# Reshaping a minibinder against a bacterial NTF2 fold immunity protein

The starting design is a 79-residue minibinder with three strands, an acidic loop and a helix. It lays its strands against a bacterial protein containing an NTF2 fold immunity protein domain.

Target: MEAKEVLEKFITEMKNFEEFWGAKIQHLLNDRSEEALSQLQKCNLTEEREKRRSEIIAIQDRFLSKKALSLKQDRRTTLTYQIPPEYNQVITSERKINDKKYEIDVALEDGEKKTYTLVLEEGAWKIDQMAFMYYDKWKKSRQLF

Starting design: GESVIHVFIPYYRRRRDGRRVRLRQYVIAFVIDGEIIWVDITVAVDDDDDDEEEEEEETRRVVPVAYPIALAILARRRR

Predicted complex (target, then binder):
């Protein structure tokens, strides 16, 4: 599987997670009945939040490089979803840096831009780093969500 | 009466004039004297890596801001 295809699959899996949970929570927040409150309380239980975090961690374990996985997990605000999805991203270009390294650019729906670095690890392309544009300067991200 | 606080946090992002402002919306339900009072609080989030903050810690910052709003809503219902 080529670097671009790996990134596309990662983005799709993260987006699908976010769409599922975002829609569920949004529906309950639009309802605001006593029953909706009860369901929101269930979604906020520690065990349910940890289940959602584990789903994201499982995706990361399949797609991220060893270096990226070594980043401290607690440096992310959430291992969770956003509304609208953060991973509503479209690949705009790619650059082969060498036989073991690609850079791939994406654009978000709101015009925000990111660049992913992918590396070849043990015969598989892995996501190694992300950079985002911050006040017209590219800044390396210490986390991917 | 009794008071039970429930916190629900969707995250979203908003653009403003070529500058991005990242926002988080907190939806808080207060149960006061058997009545459910919903308060929505939207806060701006720094664009750096403060995103590591846990939901529980963010809730502790937001709930005190929302509580007076809940009391005002309850008072209007009782007029």
């Amino acid at each position: 599987m080529e670097a671009k295809e790996v990134l596309e699959k990662f983005i799709t899996e993260m987006k699908n997670f976010e769409e599922f949970w975002g829609a569920k929570i949004q529906h309950l927040l639009n309802d605001r009945s006593e029953e909706a409150l009860s369901q929101l309380q269930k979604c906020n239980l520690t065990e349910e939040r940890e289940k959602r975090r584990s789903e994201i961690i499982a995706i990361q374990d399949r797609f991220l490089s060893k270096k990226a996985l070594s980043l401290k997990q607690d440096r992310r605000t959430t291992l969770t979803y956003q509304i609208p999805p953060e991973y509503n991203q479209v690949i705009t270009s790619e650059r082969k840096i060498n036989d073991k390294k690609y850079e791939i650019d994406v654009a978000l729906e709101d015009g925000e831009k990111k660049t992913y670095t992918l590396v070849l690890e043990e015969g598989a392309w892995k996501i190694d780093q992300m950079a985002f544009m911050y006040y017209d300067k590219w800044k390396k991200s210490r986390q991917l969500f | 009466g009794e008071s039970v606080i429930h916190v629900f946090i969707p995250y979203y992002r908003r653009r403003r004039d070529g500058r991005r402002v990242r926002l988080r919306q907190y939806v808080i339900a207060f149960v006061i004297d058997g009545e459910i009072i919903w308060v929505d609080i939207t806060v701006a989030v720094d664009d750096d890596d403060d995103d590591e903050e846990e939901e529980e810690e963010e809730t502790r910052r937001v709930v005190p801001v929302a509580y007076p709003i809940a009391l005002a809503i309850l008072a209007r219902r009782r007029r």

All structures here are computed, and every verdict on binding comes from a prediction about the interface, not a measurement.

The binder's F8, P10, V27, A29, I36 and W38 cover a greasy target patch formed by L29, L37 and L40. Binder Y11 pairs backbones with target I83, while binder R13, D40 and E55 form salt bridges. The working design, the best so far, is the parent of each variant and its point of comparison.

## A29Y, D47V and D50Q

What if strand 2 gains a ring and the loop sheds two charges?

Prediction: Binding is far weaker. Y29 keeps alanine's contact with target L37 and adds a hydrogen bond to Q41. Position 47 trades target Y134 for F132, and position 50 remains unengaged. The pose shifts, and no single mutation can be blamed.

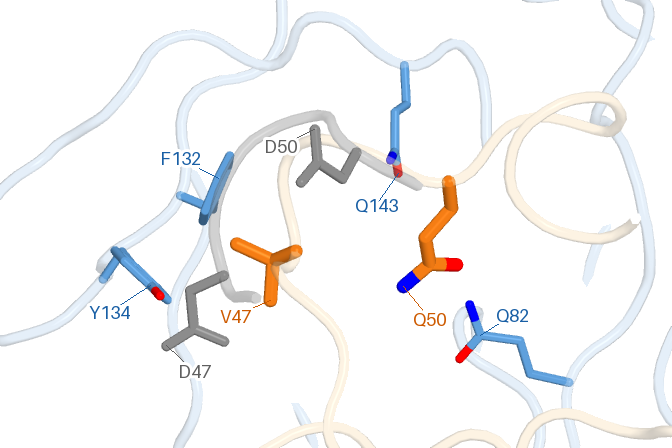
D47V and D50Q near target Q82, F132, Y134 and Q143, with the old binder overlaid on the new pose (old side chains gray, new orange, target blue). Dashes in these pictures mark polar contacts in a single prediction; the description keeps to bonds found in a majority of the models.

## D46P

How does the loop take a rigid proline?

Prediction: Affinity is about level. D46 only grazes target Y134, so proline has little to lose. The pose moves and binder E55 loses its salt bridge to target R49, at no evident cost.

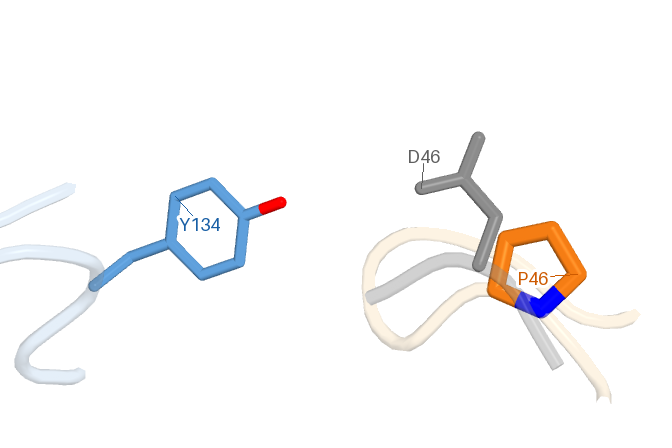
D46P beside target Y134.

## Y11H and R19K

What do a smaller ring in strand 1 and a shorter cation in strand 2 do?

Prediction: Affinity falls steeply. Y11 lay against target T80 and Q82, and R19 against target Y135. The variant has no reliable pose, so the damage cannot be traced.

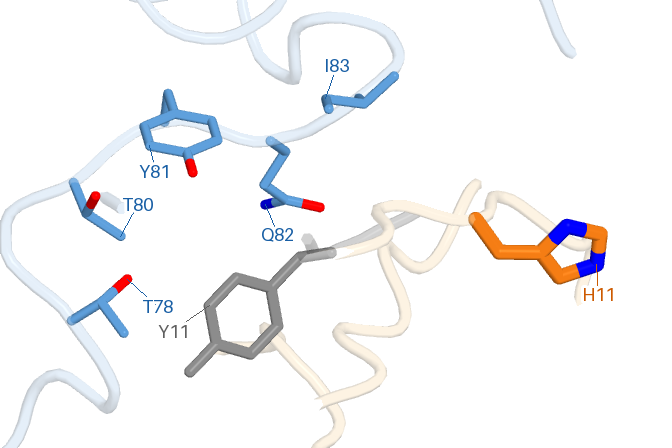
Y11H overlaid on the earlier pose, near target T80, Q82 and I83.

## H6V, I36T and P64A

What follows from changing two strands and the helix together?

Prediction: Binding weakens. V6 gives up histidine's hydrogen bond to target Q41 for a backbone bond to N44. The more polar T36 leaves target E34 and L37, and position 64 stays clear of the target. Either loss could matter as the pose shifts.

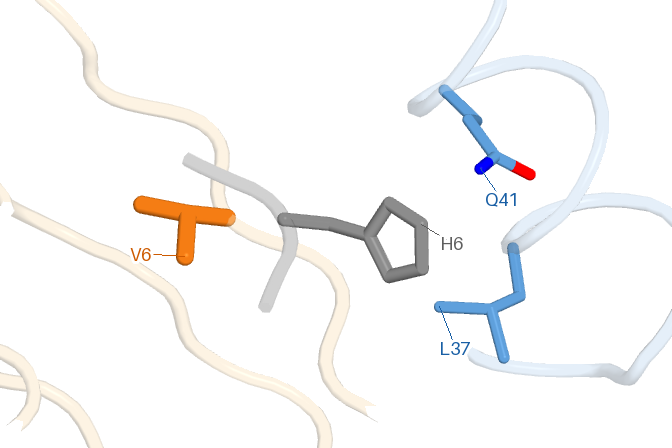
H6V with target L37 and Q41.

## D40E

Does one extra methylene matter in strand 3?

Prediction: It does, and affinity falls. Both acids form a salt bridge with target R32, but the pose changes. Perhaps the longer arm holds that pair at a less suitable spacing.

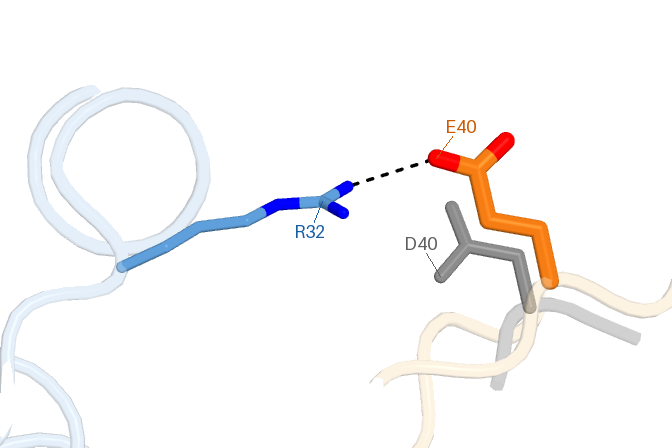
D40E with target R32.

## S3I, Y11S and Y12R

What if strand 1 swaps both tyrosines and a serine?

Prediction: Binding holds about steady. S11 loses tyrosine's packing and backbone pairing, only brushing target I83. R12 replaces a loosely touching ring and forms salt bridges with target E86 and E112, possibly compensating. Position 3 remains out of contact.

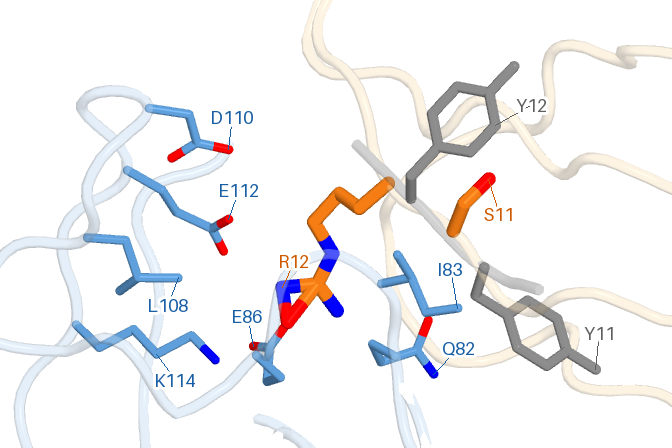
Y11S and Y12R near target Q82, I83, E86 and E112.

## I36Y

How does an aromatic ring fare here in strand 3?

Prediction: Binding is weaker. Tyrosine meets target E34 and L37, as isoleucine did, but the pose shifts. Strand 1 even gains contacts, so the contacts do not explain the decline; the ring may simply be too bulky.

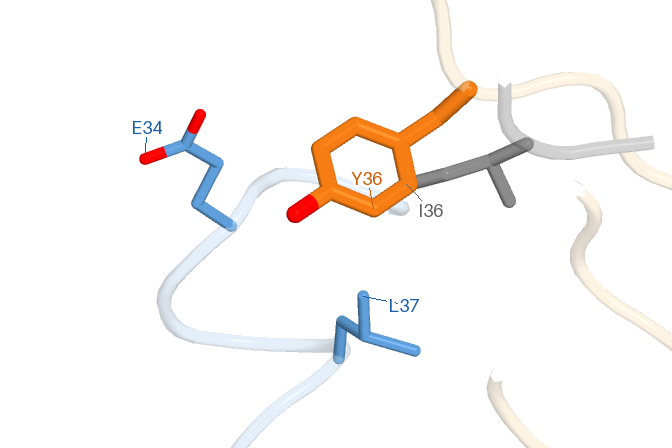
I36Y with target E34 and L37.

## V7P, Y11S and D40S

What about one proline and two serines in the strands?

Prediction: Affinity drops sharply. No dependable pose emerges. The old residues supplied backbone bonds to target N44 and I83 and the salt bridge to target R32, so several supports are disturbed at once.

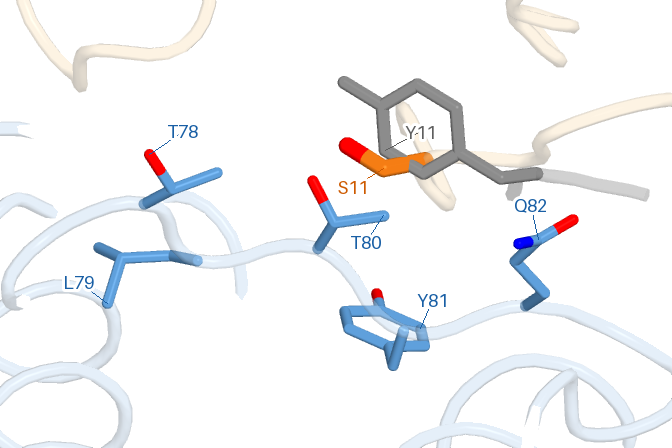
Y11S near target T80, Y81 and Q82.

## P10L, Y11S and Y12R

What happens when the two tyrosine swaps accompany a leucine at position 10?

Prediction: Affinity rises. L10 keeps proline's contact with target L29 and also reaches I83. S11 hydrogen-bonds to target Q82, while R12 only skims target I83 and P84. The earlier variant sharing Y11S and Y12R was neutral, which points toward leucine bridging two hydrophobic side chains. All three mutations enter the working design.

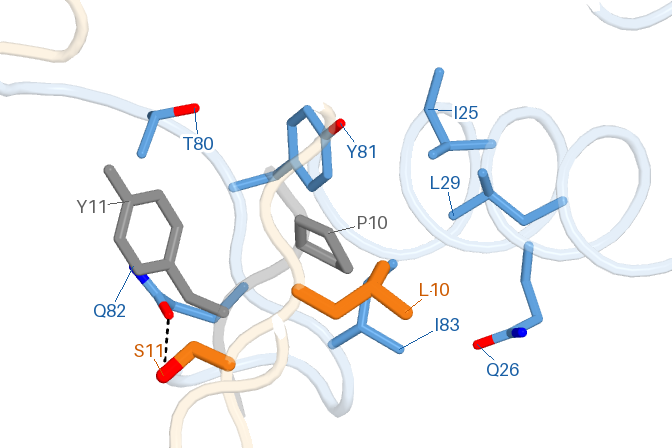
P10L and Y11S near target L29, Q82 and I83.

## V7P

What does this strand 1 proline do alone?

Prediction: It weakens binding. The backbone hydrogen bond to target N44 disappears, plausibly because proline has no amide hydrogen and distorts strands. Its neighbours suffer too: H6 loses target Q41, and F8 loses target L37.

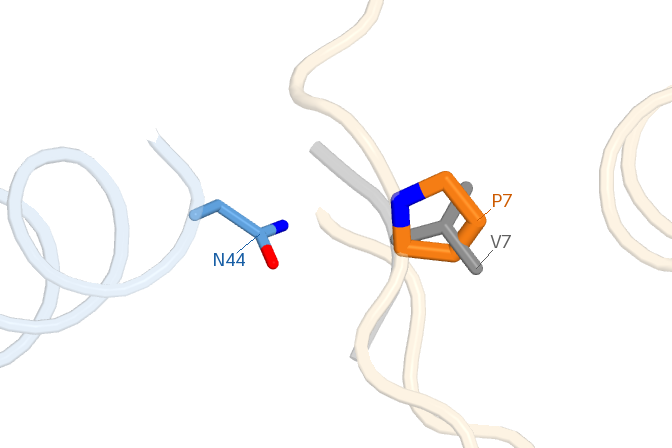
V7P beside target N44.

## E55I

What if a helix glutamate becomes hydrophobic?

Prediction: Binding is stronger. The salt bridge to target R49 goes, and I55 only brushes target T78 and T80. However, the pose shifts, and binder S11 now pairs backbones with target Y81 and I83. That pairing may outweigh the lost contacts, including binder W38's with target L40. E55I is carried forward.

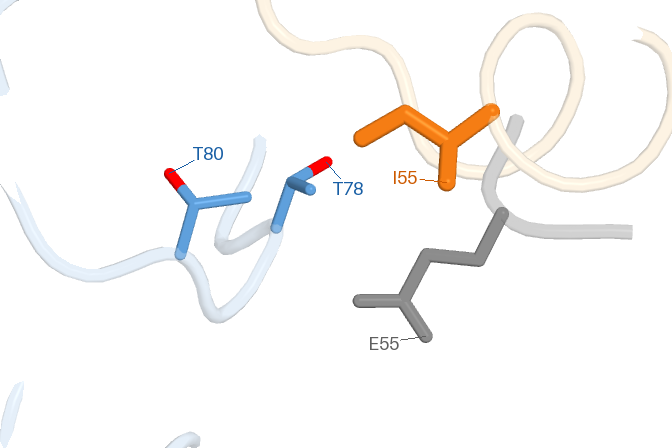
E55I near target T78 and T80, with the old binder overlaid on the new pose.

## R12Q

Does this strand 1 position need its charge?

Prediction: Apparently not, as affinity hardly moves. In the working design R12 rests against target I83 without a salt bridge, and glutamine lightly touches target Q82 and I83. Arginine stays.

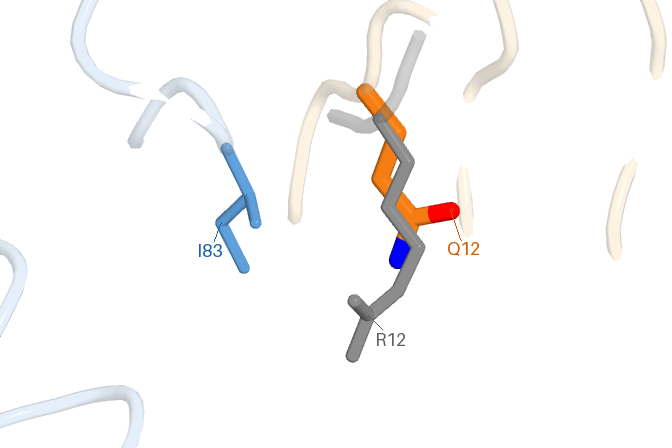
R12Q beside target I83.

## H6S and L23E

What comes of a serine in strand 1 and an acid in strand 2?

Prediction: Affinity climbs. S6 retains the hydrogen bond to target Q41 without histidine's packing against L37 and Q41. Position 23 has no steady contact before or after, and binder D49 gains one with target Q143. The contacts give no clear cause, and both mutations are kept.

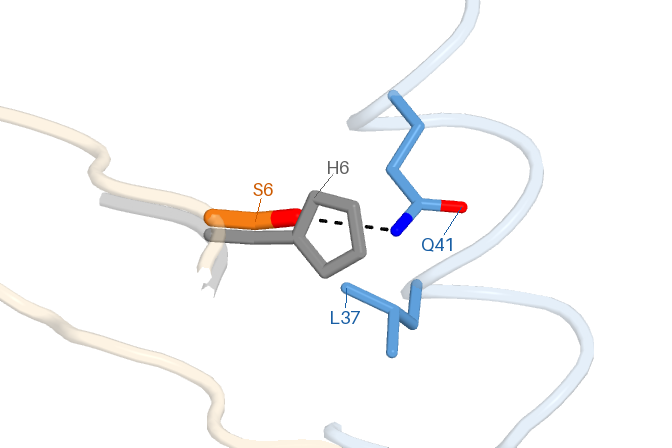
H6S with target L37 and Q41.

## D49K

What does reversing a loop charge do?

Prediction: Binding is much the same. D49 hydrogen-bonds to target S141 and forms a salt bridge with R142. Lysine instead finds target E86 and F145, though it nears the like-charged K114. The loop seems able to exchange partners, and D49 remains.

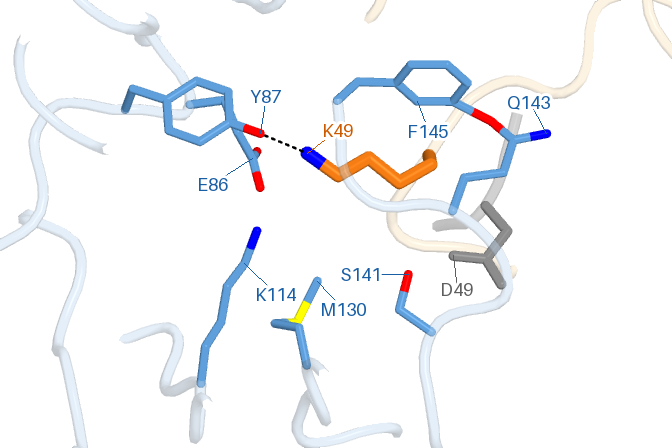
D49K near target E86, K114, S141 and F145.

## R19M, A29L and D49Y

What if three positions become more hydrophobic?

Prediction: Binding is much weaker. M19 loses target Y135, while binder L29 touches target L37 as alanine did. Y49 trades aspartate's polar bonds for packing against target F132 and Q143. Binder S6, F8 and I36 also lose contacts. Both variants that enlarge A29 fare badly, hinting at crowding, but neither isolates it.

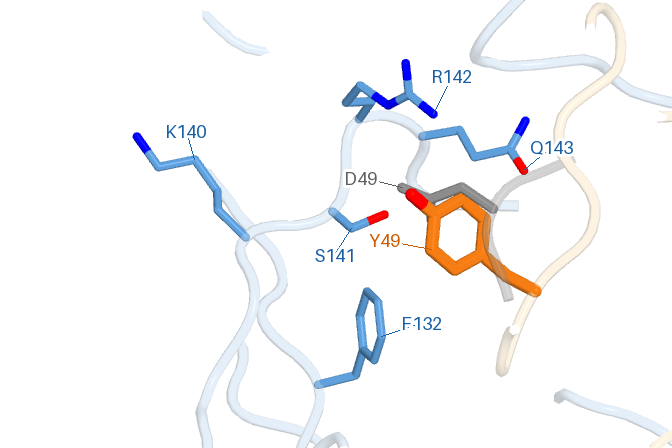
D49Y near target F132, S141, R142 and Q143.

## L10P

What happens when position 10 returns to proline?

Prediction: Affinity plunges. Leucine's packing against target L29 and I83 gives way to glancing contacts with Y81, Q82 and I83. The pose shifts, and binder S11 loses both backbone pairings. This lone mutation suggests that leucine supplies both hydrophobic reach and a backbone suited to strand pairing.

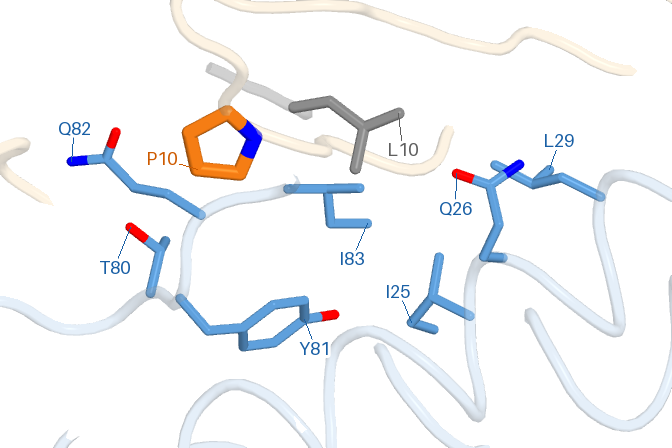
L10P near target L29, Y81, Q82 and I83.

## D46P and P64A

What if the loop gains a proline and the helix loses one?

Prediction: Affinity is essentially unchanged. P46 rests against target Y134 in place of a backbone hydrogen bond, and position 64 remains out of contact. Binder salt bridges to target R142 and R53 vanish while one to K139 forms. Neither mutation is kept.

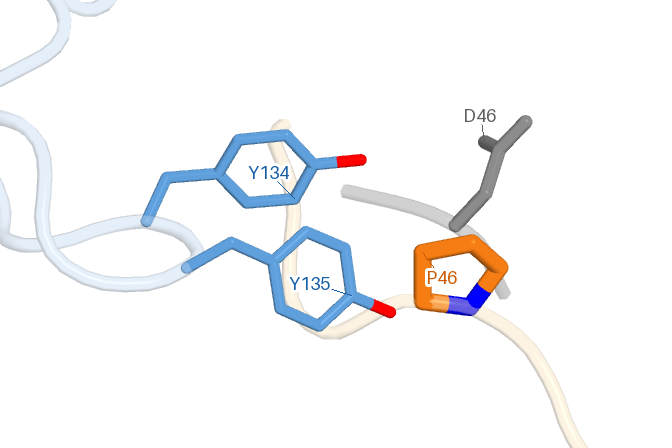
D46P near target Y134 and Y135.

## D50S

How does serine compare with this loop aspartate?

Prediction: The two bind about equally. S50 keeps the backbone bond to target Q143 but loses T78 and T80. Neighbouring loop residues find new contacts with target Q82 and F132, perhaps offsetting the loss. D50 stays.

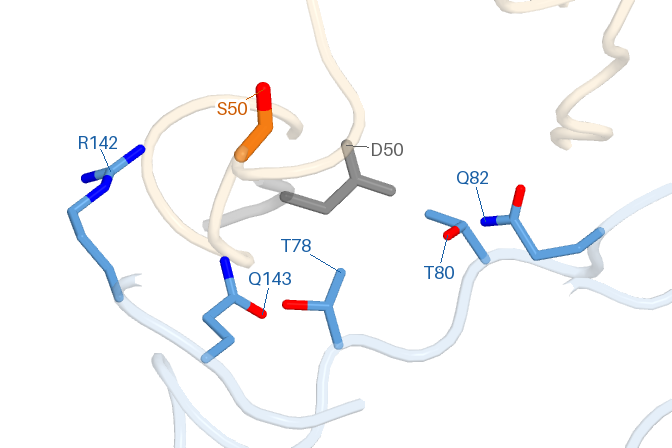
D50S near target T78, T80 and Q143.

## The final design

The best design carries H6S, P10L, Y11S, Y12R, L23E and E55I. Its predicted binding is far stronger than the starting design's, and its interface is modelled with confidence.

Final design: GESVISVFILSRRRRRDGRRVRERQYVIAFVIDGEIIWVDITVAVDDDDDDEEEIEEETRRVVPVAYPIALAILARRRR

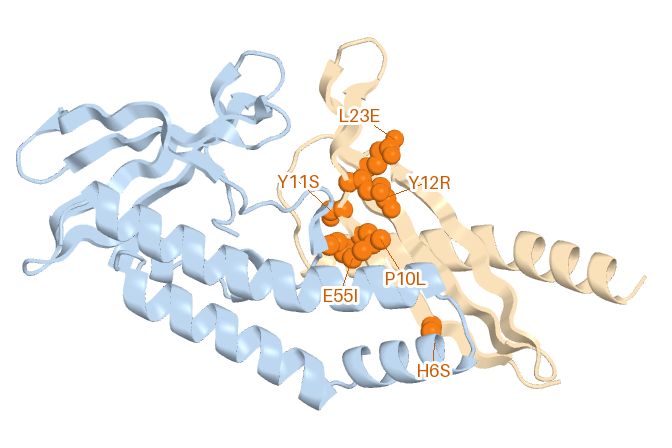
The whole final complex, with the target pale blue, the binder pale orange and the changed side chains as orange spheres.

## What this target wants

Above all, the predictions favor an extended strand 1. Binder L10 spans target L29 and I83, S11 pairs backbones with target Y81 and I83, and V7 bonds to target N44. A small polar residue at position 6 suffices to reach target Q41.

Around that strand, the favored design covers the target's leucine patch with hydrophobic F8, V27, A29, I36 and W38. It sets R13 and R22 against the acidic area around target E86, and the short acid D40 against target R32. Several of these residues were never varied, so their roles rest on modelled contacts alone.

The predictions disfavor proline at binder positions 7 and 10, tyrosine at 36, glutamate at 40 and, less certainly, bulk at 29. They prefer isoleucine to glutamate at 55, despite the lost salt bridge, and tolerate the single mutations tried at 12, 46, 49 and 50.